# Minibinder substitutions against a secreted protein

The target is a secreted protein, or possibly one domain of it.

Target sequence: MRRLMSAVGAGALLTAGLFVGAAPAQAATCTLVQSEIYNGANIIAWSQGLQGCAGDVYWEIQSGDSGGWQVAQSGTTYYDNATQSYYGDVDLPCYLRVYAKFGTQEKLTQPVRNNNCGG

Starting minibinder: KIIKILEELLQLMFKLIKEKKKKTKEELKEIAEEKVEELKEEVKEEGLSDEDIEELIEFFVAVVYVNLQNDKIDEEGQKKNIKEYVKKMLQ

The two are predicted to dock like this:
Amino acid sequence: MRRLMSAVGAGALLTAGLFVGAAPAQAATCTLVQSEIYNGANIIAWSQGLQGCAGDVYWEIQSGDSGGWQVAQSGTTYYDNATQSYYGDVDLPCYLRVYAKFGTQEKLTQPVRNNNCGG
Amino acid sequence: KIIKILEELLQLMFKLIKEKKKKTKEELKEIAEEKVEELKEEVKEEGLSDEDIEELIEFFVAVVYVNLQNDKIDEEGQKKNIKEYVKKMLQ
Repeated sequence: MRRLMSAVGAGALLTAGLFVGAAPAQAATCTLVQSEIYNGANIIAWSQGLQGCAGDVYWEIQSGDSGGWQVAQSGTTYYDNATQSYYGDVDLPCYLRVYAKFGTQEKLTQPVRNNNCGG
Repeated sequence: KIIKILEELLQLMFKLIKEKKKKTKEELKEIAEEKVEELKEEVKEEGLSDEDIEELIEFFVAVVYVNLQNDKIDEEGQKKNIKEYVKKMLQ
């Protein structure tokens, strides 16, 4: 957040050039990216981010059971033309998938079965 | 110290990610094993078990594998997240 406040200050100086904002910002492709889940013996991991744009990505870790898929955890993460990796502890649900949304773009991983599930 | 081992692994992870060259999980595992062998004196000094080493290697593979699927990365944010995760893993 503090890094964004510095950028806002610089942006205030650039607003003197409002003519730059008159054209639609369509030159760069804005893409929501998300890897499939790496499902290892000791770690579950995935990556997520934005390419060619910045903003808040809404995400869910969903849990599967006999009733279907339910949100186990959710949140938002800000990306600025970047990606990050996420690492779940081995205590994640037995069946999980990761959902992400940015504007009209959505990503949903293939579901995975935790390697320790079903003992 | 485990911190030195982690720093060496982080440097190698980001070198591989920046190269953006696709590698299999097996190739990444071999690279990590070679790096751990280079650090064998540090591994001895820290008293790391075979299980600890296997976990570090798997973590290395997971981090590099999922990040090679993306064109851009937030390197500083990724380093912070990785360090925090490793601290939890080793406790």

All structures and outcomes here are computed, and no experiment backs any statement about binding.

## The loop between binder helices 3 and 4

K72→Q is predicted to leave the stability of the complex about unchanged. In this binder loop, K72 touches target N81 and hydrogen-bonds to target T83 through its backbone. Glutamine loses the N81 contact and the backbone-to-backbone pairing but retains a backbone bond to T83, which suggests the lysine side chain adds little. The starting design remains the parent sequence, the best so far, on which the next design is built.

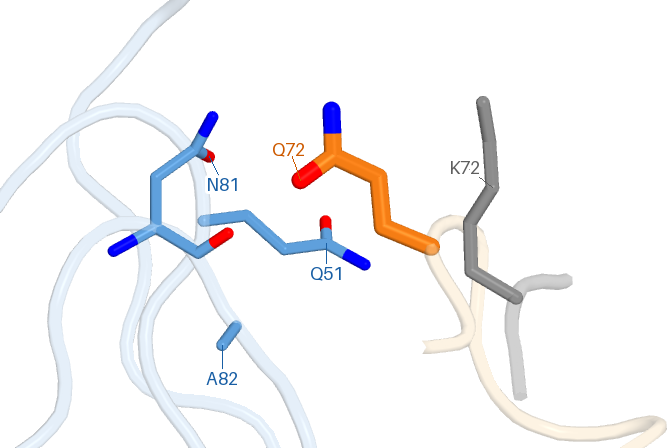
K72→Q near target Q51, N81 and A82, with the old side chain in gray, the new one in orange and target residues in blue. Only one of the repeated predictions is pictured each time, with dashes for its possible hydrogen bonds; only those that persist from model to model count as bonds in the text.

Y65→F/D71→N/I73→M also makes no appreciable difference to predicted stability. On binder helix 3, phenylalanine lies against target Y38 as tyrosine does, so the hydroxyl looks dispensable. In the loop, D71 hydrogen-bonds to target Q51, whereas asparagine only grazes it, and residue 73 just brushes target T83 as either isoleucine or methionine. None of these substitutions is kept.

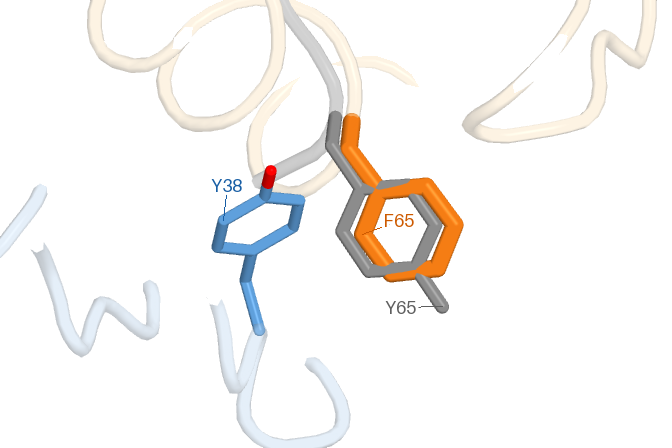
Y65→F beside target Y38, with the old binder superimposed on the new pose.

## Helices 3 and 4 along the target's T83–Y87 strand

With V63→D/N67→E/Y85→L, the complex is predicted to be about as stable as before. In the parent sequence, V63 rests against target Y87, N67 hydrogen-bonds to target S85, and the binder's Y85, on helix 4, contacts target I43 and Y87. The variant cannot be placed reliably, so the tie is weak evidence that these contacts are expendable. The parent sequence stays.

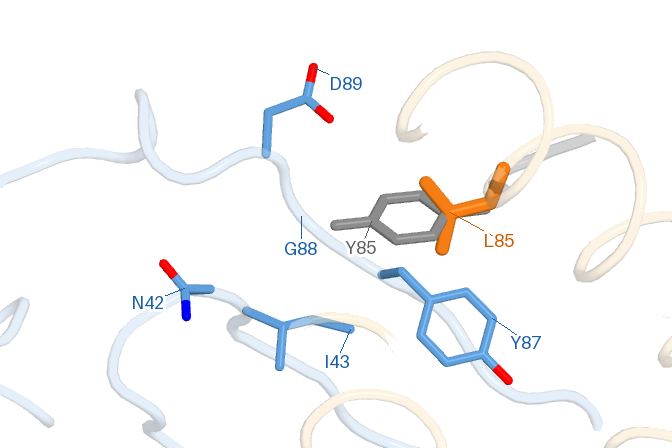
Y85→L near target I43 and Y87, with the variant superimposed on the earlier design's pose.

A62→L/D74→L/Q78→T is predicted to destabilize the complex and is dropped. The binder's small A62 sits against target Y38 and I43, D74 hydrogen-bonds to target Q84, and Q78 bonds to target T83 and S85. The new contacts are unknown because the pose is uncertain. Leucine might crowd position 62, but it also cannot form side-chain hydrogen bonds at 74, and threonine shortens the reach at 78.

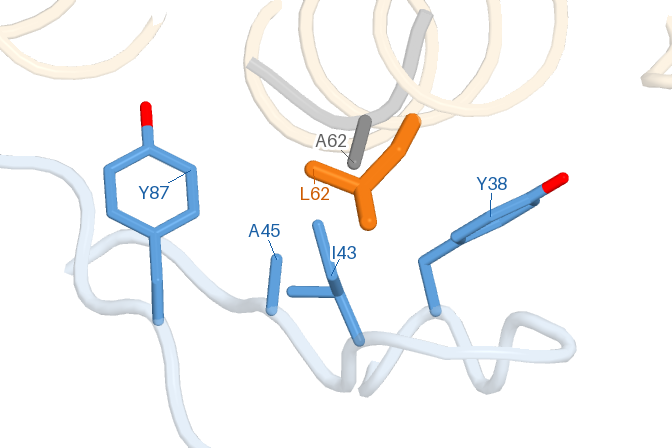
A62→L among target Y38, I43, A45 and Y87.

G77→Y has an essentially neutral predicted effect on the complex. This glycine on binder helix 4 lies at the fringe of the interface, scarcely reaching target Q84. A tyrosine offers far more surface, but without a dependable pose there is no evidence that it finds a partner. Glycine is retained.

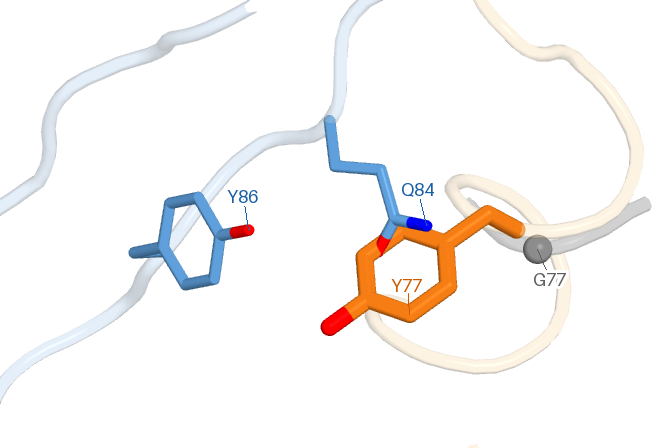
G77→Y near target Q84 and Y86, with the variant superimposed on the earlier design's pose.

I73→V/Q78→E is predicted to stabilize the complex, and this design becomes the parent sequence. Binder residue 73 only skims target T83 before and after. Q78 contacts target Q84 and S85 and bonds to the strand's backbone, while glutamate instead hydrogen-bonds to the side chains of target S85 and Y87. A carboxylate is a good acceptor for such hydroxyls, making E78 a plausible source of the gain, although the pair does not isolate it.

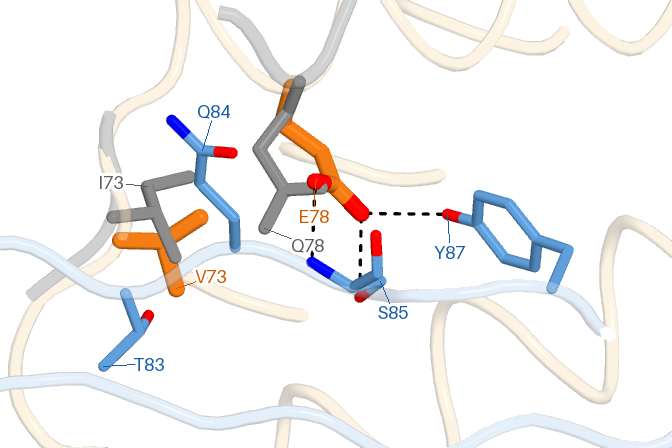
Q78→E and I73→V alongside target T83, Q84, S85 and Y87.

Predicted stability hardly moves with V73→N. Asparagine, like valine, makes only glancing contact with target T83, and elsewhere the binder's A62 picks up target I43. With so little of this side chain engaged, exchanging a small nonpolar group for a neutral amide apparently matters little. V73 stays.

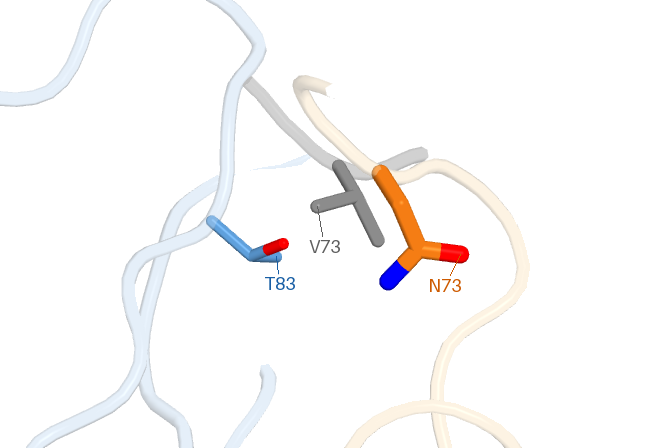
V73→N next to target T83.

K44→E/V63→A/N70→Q yields a design predicted to stabilize the complex, and all three substitutions carry forward. Residue 44, on binder helix 2, has no lasting target contact in either form, and alanine at 63 still meets target Y87. The longer Q70 keeps asparagine's hydrogen bond to target S47 and its contact with T83 while also reaching V33. The binder's N81 gains a bond to the backbone of target S85. Extra reach at 70 or less bulk at 63 could help, but their effects cannot be separated.

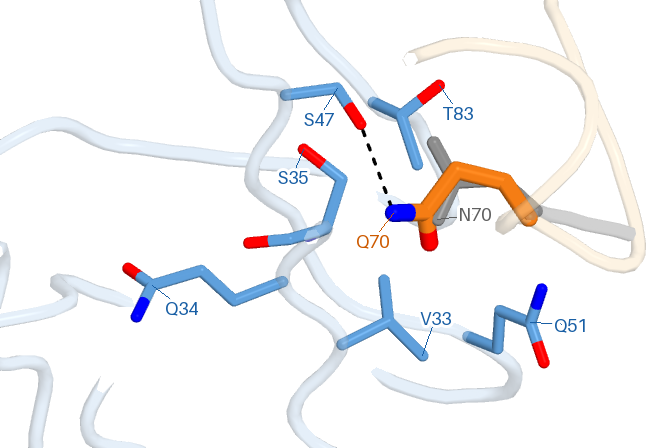
N70→Q among target V33, S35, S47, Q51 and T83.

## Helix 3 and the surface around target Y38

F59→Y/V61→W/A62→Y is predicted to destabilize the complex severely. Binder residue 59 still contacts target I43 and Y87, and 61 still contacts Y38. Tyrosine at 62 spreads beyond alanine's contact with Y38 to target I43, A45, W46 and Y87. However, the binder shifts, and its K25, E58 and A63 lose their contacts with target Y38, A41 and Y87, respectively. Despite some new contacts elsewhere, the added bulk probably keeps the helix from seating as before. The design is discarded.

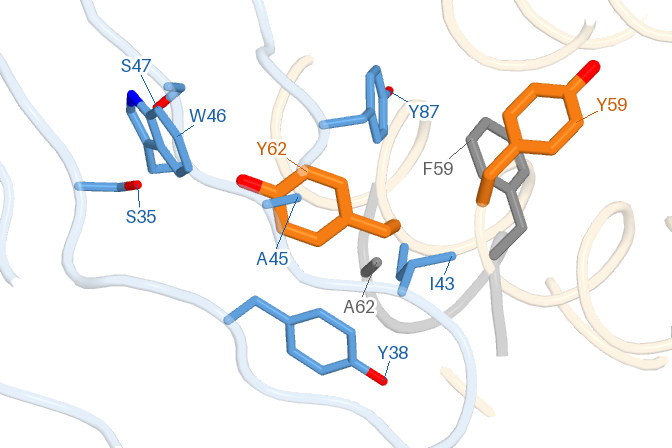
A62→Y and F59→Y against target Y38, I43, A45, W46 and Y87.

The design carrying K25→R/A63→K is predicted to destabilize the complex and is not kept. On binder helix 2, arginine preserves the contact with target Y38 and adds a hydrogen bond to the backbone of N39. Lysine at 63 leaves target Y87 and bonds to target S85. Meanwhile, the binder's N67 and N81 lose bonds to S85, and E78 loses its bond to Y87. The lysine may be displacing existing partners of that strand, so new hydrogen bonds need not mean a net gain.

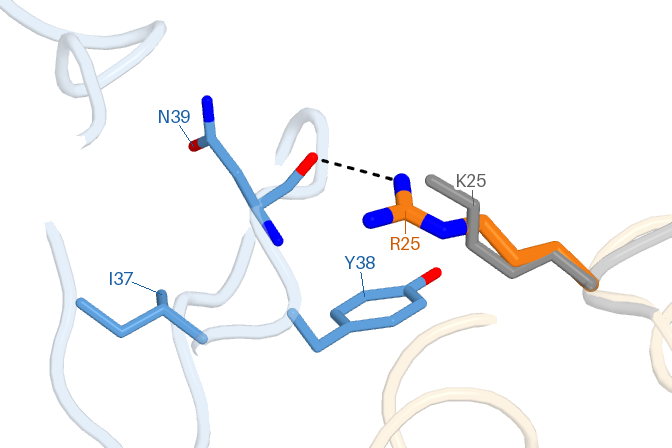
K25→R beside target I37, Y38 and N39, with the old binder superimposed on the new pose.

V61→L/V73→R is likewise predicted to destabilize the complex, so both valines remain. Leucine touches target Y38 as valine does, and arginine has the same marginal contact with target T83. These contacts do not explain the loss or show which substitution causes it.

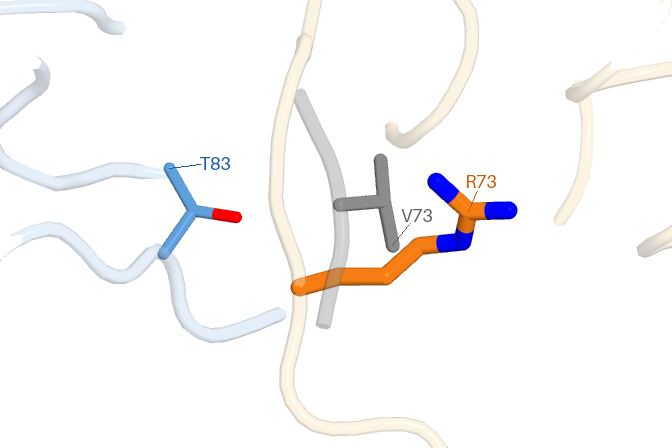
V73→R near target T83.

## The end of helix 3 and the neighboring polar contacts

Q69→E/D71→E neither stabilizes nor destabilizes the predicted complex to any clear degree. At the end of binder helix 3, glutamate keeps Q69's contact with target S35 and its hydrogen bond to the backbone of E36, though it packs less against E36. Residue 71 stays at the margin of target Q51, and the binder's Q70 gains packing against S47. A similarly shaped acceptor seems adequate at 69, but the parent sequence is unchanged.

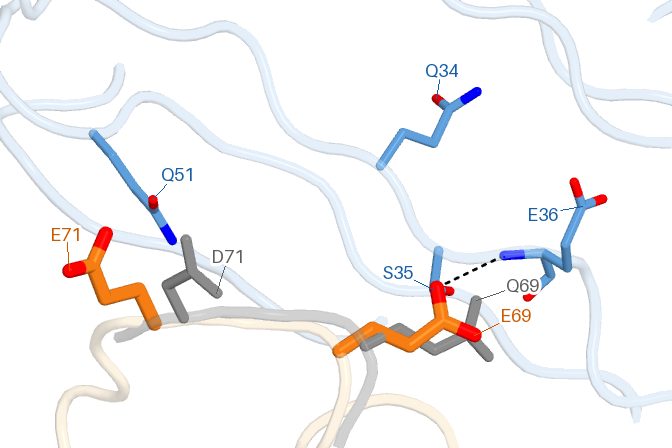
Q69→E and D71→E near target Q34, S35, E36 and Q51.

On its own, E78→S is predicted to destabilize the complex. Glutamate hydrogen-bonds to target S85 and Y87, whereas serine makes no persistent contact, presumably because it is too short. The binder's Q69 and N81 also lose bonds to the target backbone, and new contacts from K72 and D74 apparently fail to compensate. This single substitution supports a real role for E78 in the model, and it is retained.

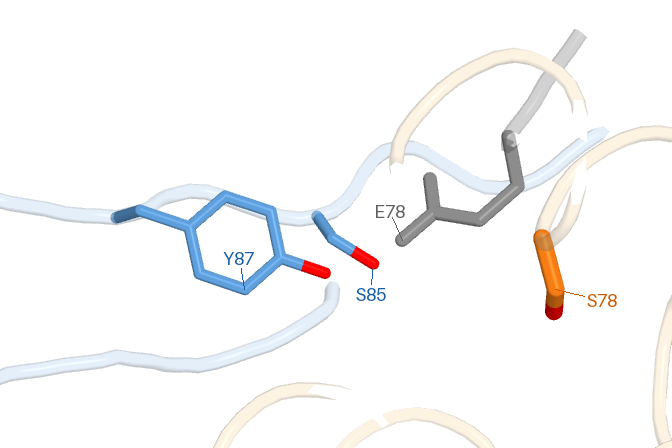
E78→S opposite target S85 and Y87.

A large predicted destabilization follows V66→S/Q69→R. The binder's V66 lies across target A45, W46 and S47, with a backbone hydrogen bond to S47, and Q69 engages target S35 and E36. No trustworthy pose emerges for the variant. Serine would give up nonpolar surface against the strand, while arginine cannot accept a hydrogen bond through its side chain as glutamine and glutamate can. Either could contribute, and neither is kept.

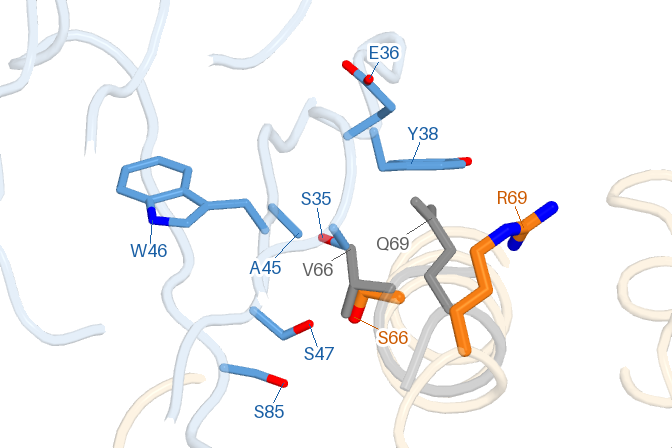
V66→S and Q69→R near target S35, E36, A45, W46 and S47.

F59→W/V61→L/E78→H is predicted to destabilize the complex, leaving the parent sequence in place. Tryptophan keeps F59's contact with target Y87 but loses I43, and leucine stays against target Y38. Histidine gives up glutamate's bonds to target S85 and Y87 and merely brushes T83. The pose shifts, and the binder's N81 loses its bond to the S85 backbone. Losing E78 could account for this outcome, though the other substitutions may add to it.

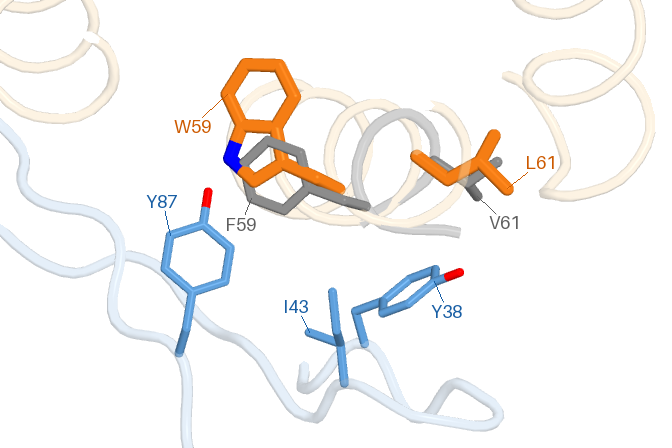
F59→W and V61→L against target Y38, I43 and Y87.

For A62→F/Q69→L/K72→R, the prediction is a strongly destabilized complex, and the design is dropped. In the parent sequence, A62 meets target Y38, Q69 bonds to the backbone of target E36, and K72 only grazes target Q51 and T83. The variant's placement is too uncertain to read. Leucine cannot make Q69's side-chain bond, and phenylalanine may crowd position 62, consistent with the leucine and tyrosine designs there, although none of them changes 62 alone.

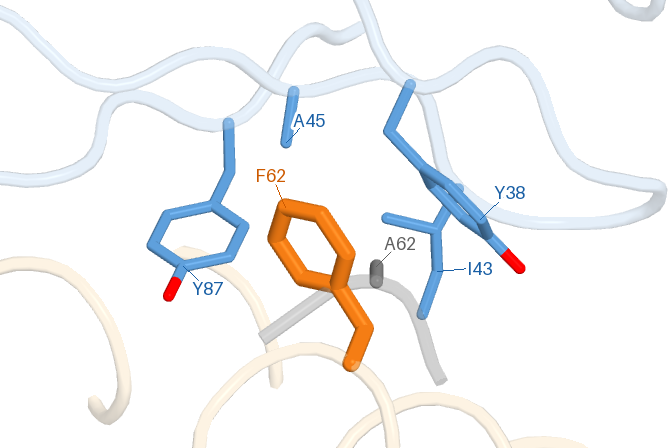
A62→F among target Y38, I43, A45 and Y87.

## The interface rim and the binder scaffold

V73→D is predicted to destabilize the complex, so valine stays. Aspartate loses even the faint contact with target T83, and the binder's E78 loses its bond to target Y87. Since the similarly sized asparagine is tolerated, charge is a reasonable suspect. Next to the binder's D71 and D74, another carboxylate might disturb the loop.

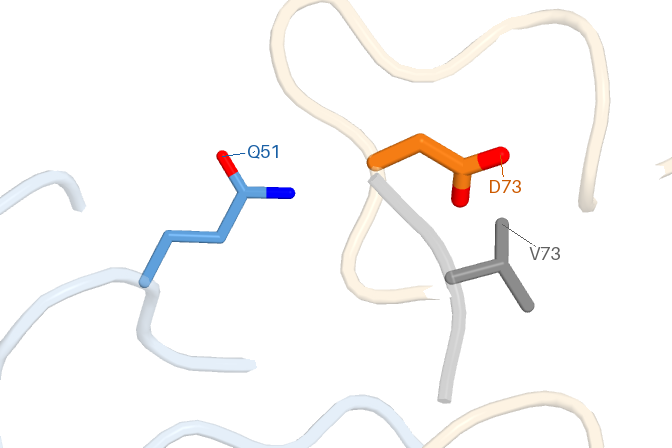
V73→D near target Q51, with the old binder superimposed on the new pose.

Y85→Q is predicted to stabilize the complex substantially and gives the new parent sequence. Both side chains contact target Y87 from binder helix 4, so the contact changes lie elsewhere. The binder's E58 gains a hydrogen bond to target Y38, E78 gains one to the backbone of target S85, and Q70 packs against S47. In exchange, binder V66 and N67 lose their bonds to target S47 and S85, respectively. A slimmer side chain may let the helices settle better. Size alone is not established as the cause, since the earlier design with leucine here, alongside other substitutions, shows no gain.

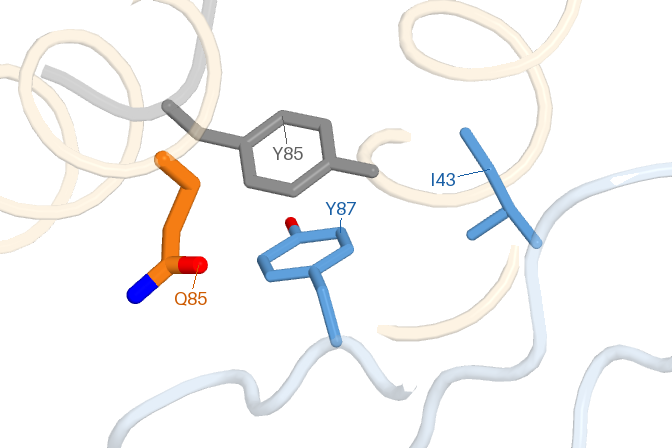
Y85→Q beside target I43 and Y87.

I53→V/K79→E is predicted to destabilize the complex sharply and is not adopted. Neither position, on binder helices 3 and 4, holds a steady target contact before or after. The binder's V66 regains its backbone bond to target S47, while its N81 loses a bond to target S85. These small changes do not explain so large a loss. An indirect effect on the binder's own packing or charge balance is possible.

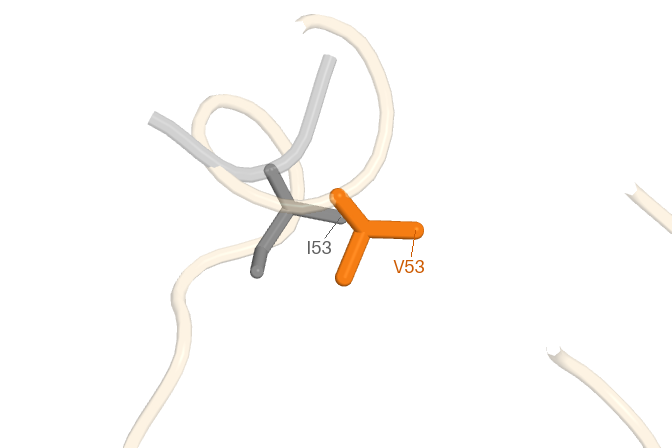
I53→V, with no target residue close enough to be drawn.

## What this target wants from a binder

The best design overall is the one obtained with Y85→Q, carrying K44→E/V63→A/N70→Q/I73→V/Q78→E/Y85→Q relative to the start. Its interface is modelled with confidence, and it is predicted to form a far more stable complex than the starting design.

Final sequence: KIIKILEELLQLMFKLIKEKKKKTKEELKEIAEEKVEELKEEVEEEGLSDEDIEELIEFFVAAVYVNLQQDKVDEEGEKKNIKEQVKKMLQ

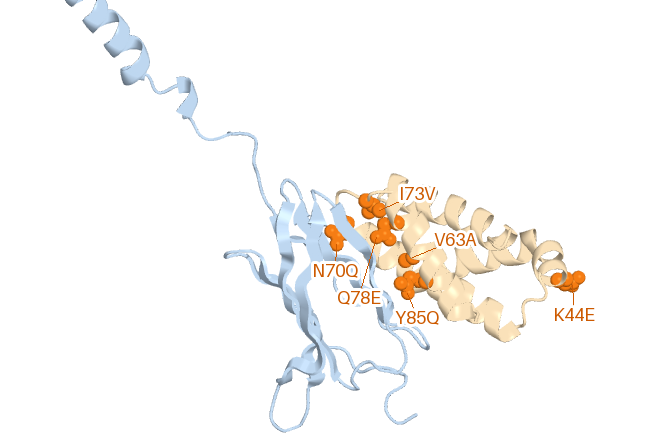
The final complex, with the target in pale blue, the binder in pale orange and side chains that differ from the start as orange spheres.

The predictions favor a closely seated helix 3 with mostly compact nonpolar side chains. Binder V61, A62 and Y65 surround target Y38 together with K25, while F59 meets target I43 and Y87, A63 meets Y87, and V66 covers target A45–S47. Phenylalanine appears acceptable at 65. Binder E58 hydrogen-bonds to target Y38, A41 and N42, although it is never varied.

Around this patch, the predictions favor polar side chains with enough reach: glutamine or glutamate at binder position 69 for the backbone of target E36, glutamine at 70 for target S47, and glutamate at 78, joined by the binder's N81, for target S85. At binder position 85, glutamine is strongly preferred to tyrosine against target Y87, and position 73 does well with an uncharged residue.

The clearest things to avoid, as single substitutions, are serine at 78 and aspartate at 73. Combined designs also argue against extra bulk at 59, 61 and 62, lysine at 63, serine at 66, and arginine or leucine at 69, with individual blame less certain. Even positions away from the target, such as 53 and 79, cannot be assumed free to change.